Researcher: The target is a Micrococcaceae (S)-ureidoglycine aminohydrolase cupin domain-containing protein: MNTSTAPDPAPVRHRQRRTINTARIVLEHDPVPPGHVPGEPSSAAKRLGEIFGVEIGLWEMSQGAMSDVEAEELFVVLSGSATVQVHATNGFEAAELRLMPGTVCHLSEGMHTTWTLHEPLRKMYLVSAD

The starting antibody Fv, numbered sequentially along each chain, is: VH: EVQLVQSGAEVKKPGSSVKVSCKASGYLLRSKIISWVRQAPGQGLEWMGEIFPKFRLKYYAQKFQGRVTITADESTSTAYMELSSLRSEDTAVYYCARAAGITGALLYWGQGTLVTVSS VL: NFMLTQPHSVSESPGKTVTISCTRSSGSIGDNSVQWYQQRPGSAPTTVIYRDSNRPSGVPDRFSGSIDSSSNSASLTISGLKTEDEADYYCQSVDDDIYTVVFGGGTKLTVL

All structures and binding effects here are computed, not measured.

Should heavy-chain R98K with light-chain Y99Q be considered a gain-of-binding variant?

Modeller: No, it is predicted to lose binding. Heavy-chain R98 in CDR-H3 hydrogen-bonds to the backbone of target D130, and light-chain Y99 in CDR-L3 to target R47. The shorter replacements may not reach these partners, but the variant cannot be placed reliably. The starting design stays.

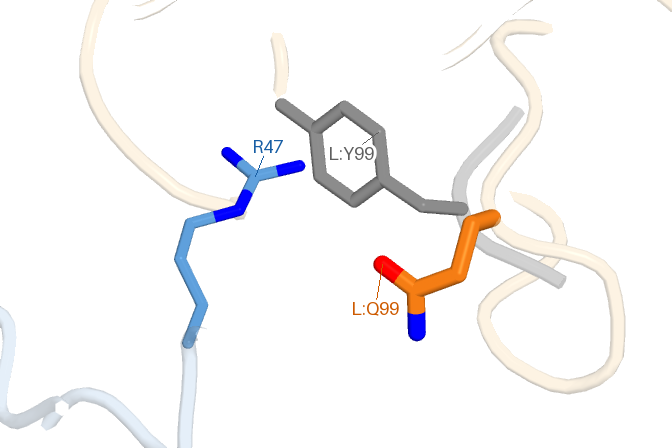
Light-chain Y99Q is shown with the old side chain gray, the new one orange and target R47 blue. These views use one predicted model apiece and draw its polar contacts as dashes; the description keeps to bonds found in a majority of the models.

Researcher: Which direction does binding move with heavy-chain E50R/R56E?

Modeller: Sharply downward, in the prediction. In CDR-H2, heavy-chain E50 forms a salt bridge with target R47, while heavy-chain R56 rests against target P33. Reversing the first charge would plausibly turn attraction into repulsion, though no dependable structure confirms this and either substitution could contribute.

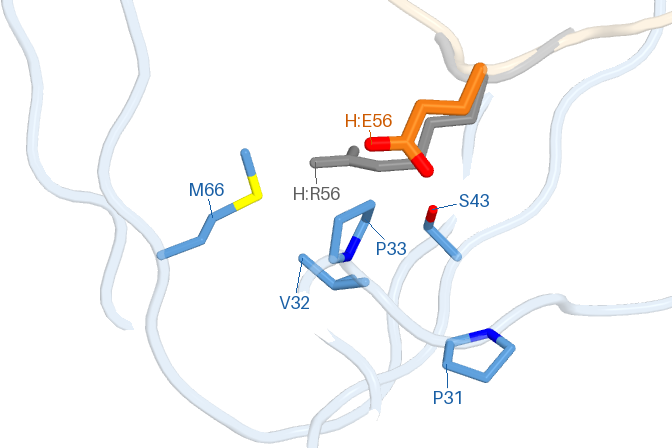
Heavy-chain R56E is overlaid on the earlier pose, near target V32, P33 and S43.

Researcher: Would heavy-chain I102V with light-chain Y99W make binding worse or better?

Modeller: Better, as modelled. Heavy-chain V102 keeps the isoleucine's contacts with target R47 and G49 and its backbone hydrogen bond to target E50, and now also lies against that glutamate. Light-chain W99 trades a hydrogen bond to target R47 for packing against R47 and L48, which its broad ring probably suits. Heavy-chain Y59 also gains a hydrogen bond to the target R47 backbone. Both substitutions carry forward.

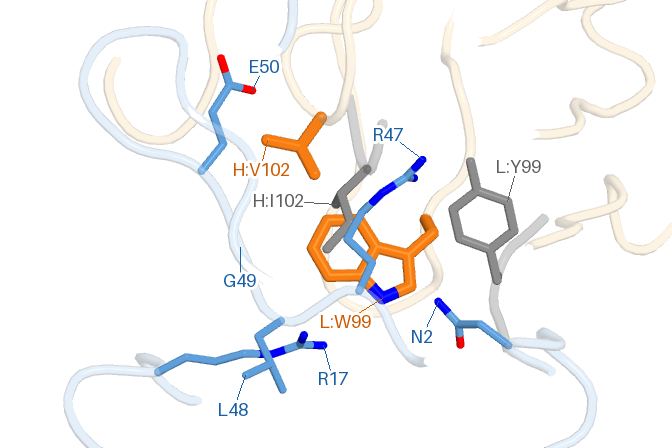
Heavy-chain I102V and light-chain Y99W appear with target R47, L48, G49 and E50.

Researcher: Does heavy-chain I33D with light-chain D31E count as a gain?

Modeller: No, predicted binding falls below the best design so far. Heavy-chain I33 in CDR-H1 only grazes target R47 and E55. Aspartate forms a salt bridge with the arginine but sits near the negative glutamate, which may offset the benefit. Heavy-chain Y59 also loses its hold on target R47. Light-chain residue 31 makes only glancing contact either way.

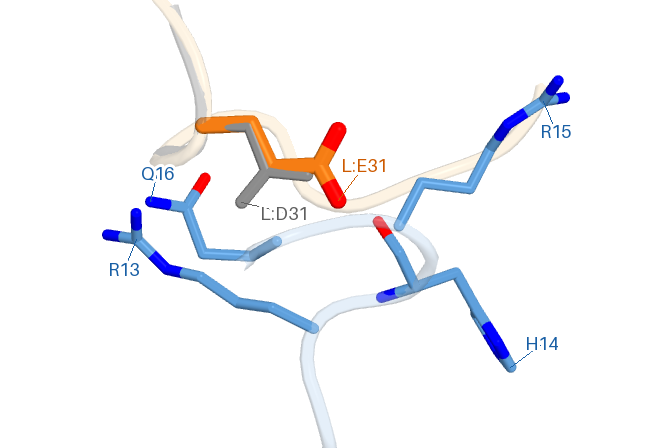
Light-chain D31E is shown near target R13, H14 and Q16, with the old binder overlaid on the new pose.

Researcher: Which way does binding go with heavy-chain R56S and light-chain I98Y?

Modeller: Downward, by prediction. Heavy-chain R56 lies against target P33 and hydrogen-bonds to target S43, whereas serine, probably too short, hardly reaches the proline. Light-chain residue 98 has no stable contact before or after. The antibody also shifts, and heavy-chain Y59 loses its bond to the target backbone.

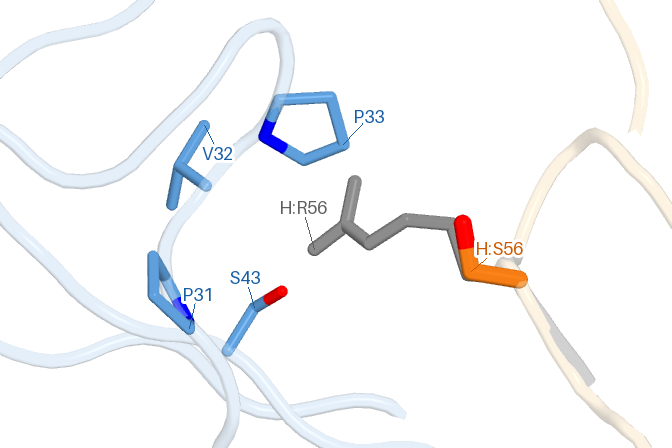
Heavy-chain R56S appears with target P31, V32, P33 and S43.

Researcher: Hypothetically, would heavy-chain F55P/L57G make this binder worse or better?

Modeller: Much worse, the prediction says. Heavy-chain F55 nestles against target W59, Y125 and V127, and heavy-chain L57 against target A45 and R47. Proline and glycine remove much of that hydrophobic bulk and could reshape CDR-H2, although the variant's placement is too uncertain to tell.

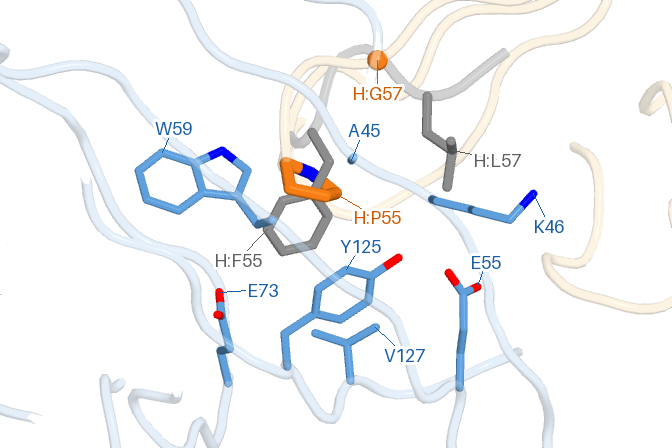
Heavy-chain F55P/L57G is shown with target A45, W59, Y125 and V127.

Researcher: Should heavy-chain L29F/L106M be considered a gain-of-binding variant?

Modeller: Yes, it gains predicted binding and becomes the best design so far. Neither position, in CDR-H1 and CDR-H3 respectively, steadily touches the target before or after. Nearby, heavy-chain L28 gains contact with target A71 and heavy-chain A100 with target D130, while heavy-chain V102 leaves target G49. The loops may settle differently, but direct contacts don't explain the gain.

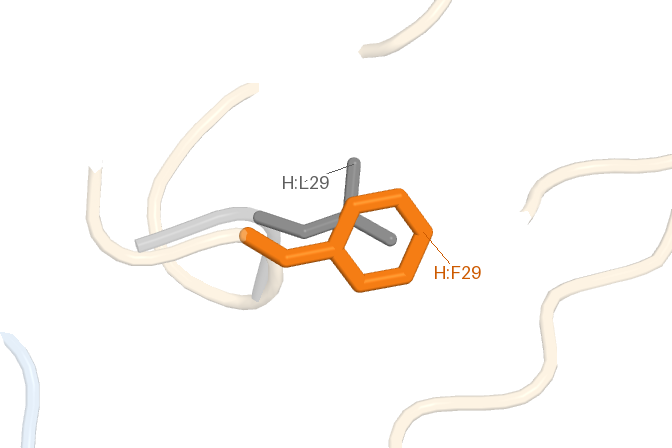
Heavy-chain L29F has no target residue close enough to be drawn.

Researcher: Where does binding move with heavy-chain F55W/L57V?

Modeller: Steeply downward, as computed, with no trustworthy bound structure. Tryptophan may be too large for the phenylalanine's place against target W59, Y125 and V127, and valine too short to cover target A45, K46 and R47 as leucine does. This step cannot separate the two.

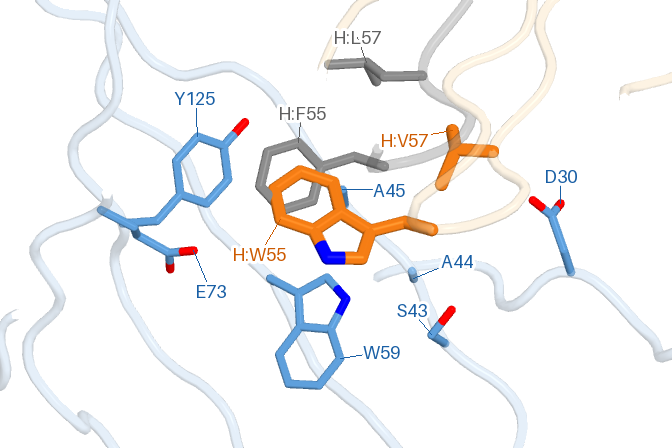
Heavy-chain F55W/L57V appears with target A45, W59, E73 and Y125.

Researcher: Would heavy-chain R30N make binding worse or better?

Modeller: Better, by prediction, so it is kept. In CDR-H1, arginine forms a salt bridge with target D68, touches target V69 and hydrogen-bonds to its backbone. Asparagine hydrogen-bonds to both, suggesting that a compact polar group suffices. Elsewhere, heavy-chain R56 picks up target V32 and light-chain W99 bonds to the target R47 backbone, though heavy-chain T103 loses its bond to target E50.

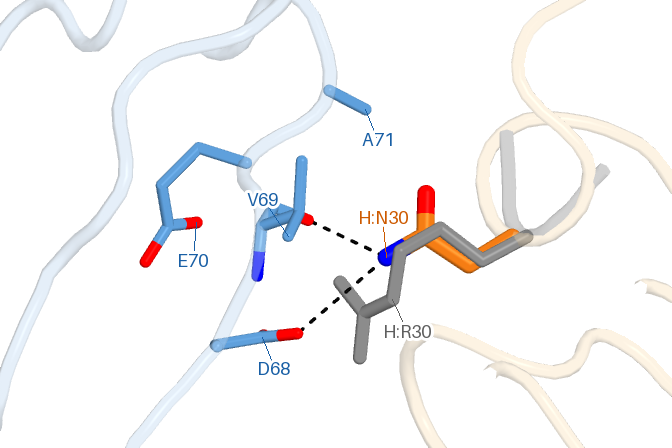
Heavy-chain R30N is shown with target D68, V69, E70 and A71.

Researcher: Is heavy-chain L57M with light-chain W99Q a gain-of-binding variant?

Modeller: No, the predicted loss is large. Methionine keeps leucine's contacts with target A45, K46 and R47. Glutamine hydrogen-bonds to target R47 but gives up tryptophan's packing across R47, L48 and G49. The missing ring is the likelier cause, though methionine may contribute.

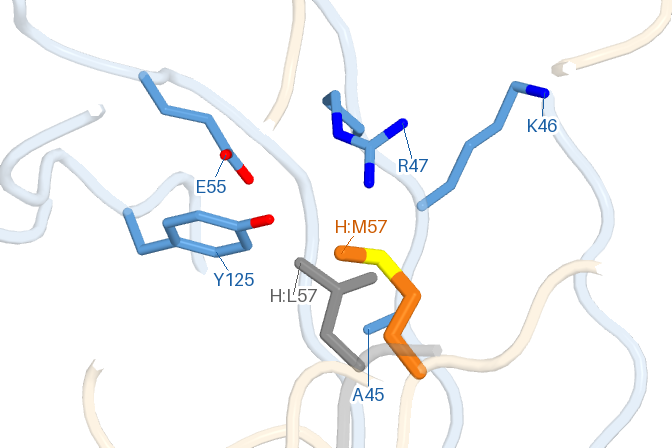
Heavy-chain L57M appears with target A45, K46 and R47.

Researcher: Which direction does binding take with heavy-chain F55I?

Modeller: Far downward, as modelled. Phenylalanine here contacts target W59, E73, Y125 and V127, while the isoleucine variant has no reliable placement. Because this substitution comes alone, it suggests that hydrophobicity is not enough, and that this partly aromatic patch prefers a flat ring.

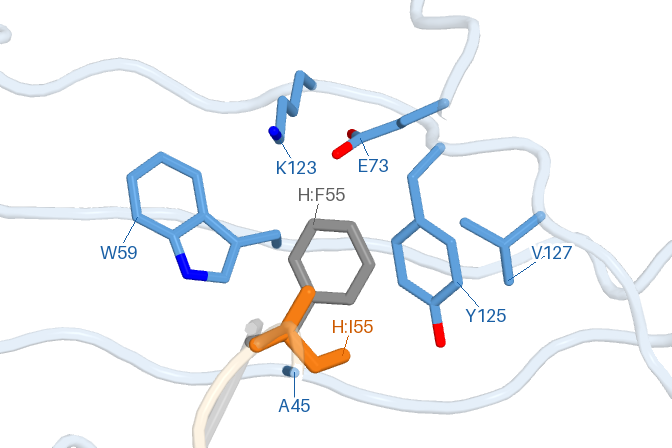
Heavy-chain F55I is shown with target W59, E73, Y125 and V127.

Researcher: Would heavy-chain L28F leave the binder worse or better?

Modeller: Neither, in predicted binding, so leucine stays. This CDR-H1 leucine touches target A71 and E109, and phenylalanine adds target V69 and E70. However, heavy-chain N30 loses its hydrogen bonds and heavy-chain K54 its salt bridge with target E73. The gains and losses seem to cancel.

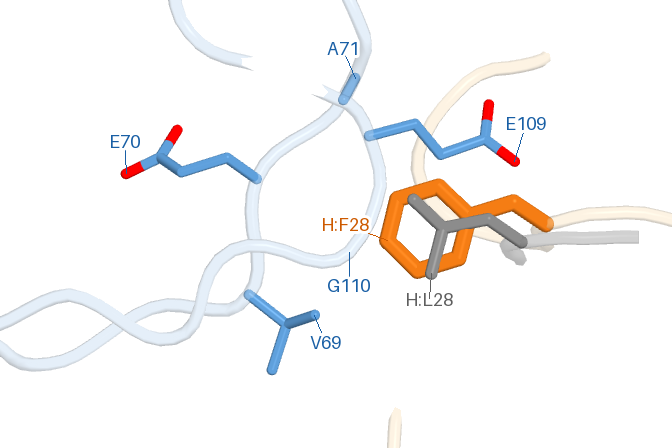
Heavy-chain L28F appears with target V69, E70, A71 and E109.

Researcher: Should heavy-chain R56L with light-chain W99Y be counted as a gain?

Modeller: No, it is expected to lose binding. Leucine keeps the arginine's contact with target P33 but not V32. Tyrosine only brushes target R47, losing tryptophan's backbone hydrogen bond and broad packing. Both replacements cover less of the target, so either may be responsible.

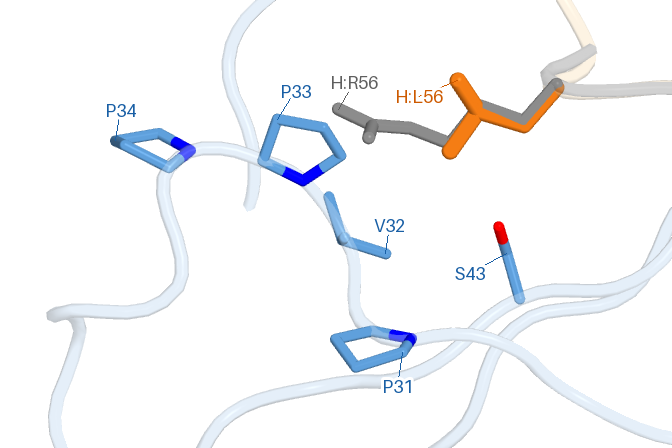
Heavy-chain R56L is shown with target V32, P33 and S43.

Researcher: Which way does binding move with heavy-chain I33T and light-chain D96S?

Modeller: Upward, in the prediction, and both are kept. Threonine only skims target R47, and serine in CDR-L3 drops aspartate's hydrogen bond to target Q16, so their own contacts don't explain it. The benefit may be indirect: the heavy-chain G101 backbone now bonds to target R47, and heavy-chain V102 meets target E55.

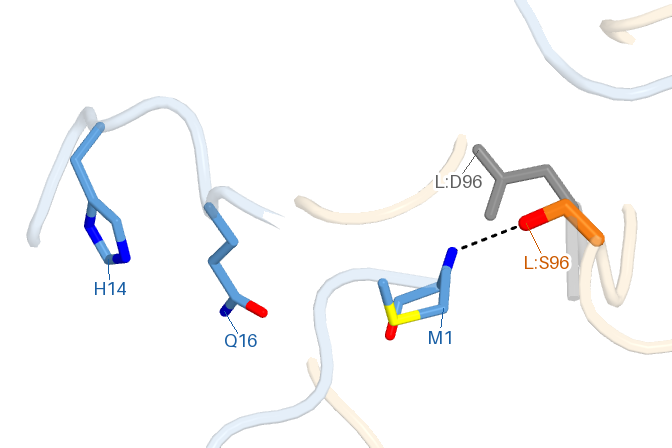
Light-chain D96S appears with target M1, H14 and Q16.

Researcher: Hypothetically, would heavy-chain L57F/Y59R make binding worse or better?

Modeller: Far worse, as computed. Phenylalanine touches target A45 and R47 but loses K46. Heavy-chain Y59 lies against target R47 and bonds to its backbone, whereas arginine finds no steady partner, perhaps because of like charges. Heavy-chain T33 gains a hydrogen bond to target R47, but light-chain W99 loses target L48 and G49. Neither substitution is kept.

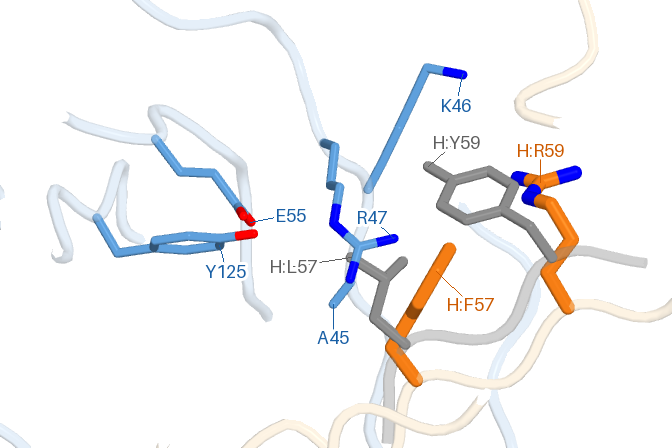
Heavy-chain L57F/Y59R is shown with target A45, K46, R47 and E55.

Researcher: Which design is best overall?

Modeller: The one carrying heavy-chain L29F/R30N/I33T/I102V/L106M and light-chain D96S/Y99W. It is predicted to bind far better than the start, with a confidently modelled interface: VH: EVQLVQSGAEVKKPGSSVKVSCKASGYLFNSKTISWVRQAPGQGLEWMGEIFPKFRLKYYAQKFQGRVTITADESTSTAYMELSSLRSEDTAVYYCARAAGVTGAMLYWGQGTLVTVSS VL: NFMLTQPHSVSESPGKTVTISCTRSSGSIGDNSVQWYQQRPGSAPTTVIYRDSNRPSGVPDRFSGSIDSSSNSASLTISGLKTEDEADYYCQSVDSDIWTVVFGGGTKLTVL

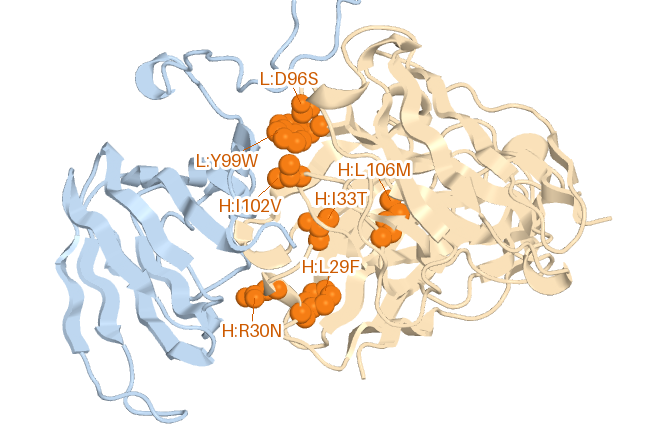
The final complex shows the target pale blue, the binder pale orange and the substituted side chains as orange spheres.

Researcher: What does this target want from a binder?

Modeller: The predictions favor surrounding target R47 with an acid at heavy-chain 50, leucine at heavy-chain 57, and rings that both pack and hydrogen-bond, as heavy-chain Y59 and light-chain W99 do. Heavy-chain G101 and V102 add backbone bonding and compact packing nearby. Against target W59 and Y125 they favor phenylalanine at heavy-chain 55, and beside target V32 and P33, arginine at heavy-chain 56.

Positive residues meet the target's acids: heavy-chain K54 pairs with target D68, E70 and E73, and light-chain R51 with target E50 and D130. At heavy-chain 30, however, neutral asparagine is preferred to arginine.

The predictions argue most directly against replacing heavy-chain F55. Paired substitutions also caution against shrinking light-chain W99 or heavy-chain R56, changing heavy-chain L57, and placing positive charge beside target R47 or negative charge beside target E55.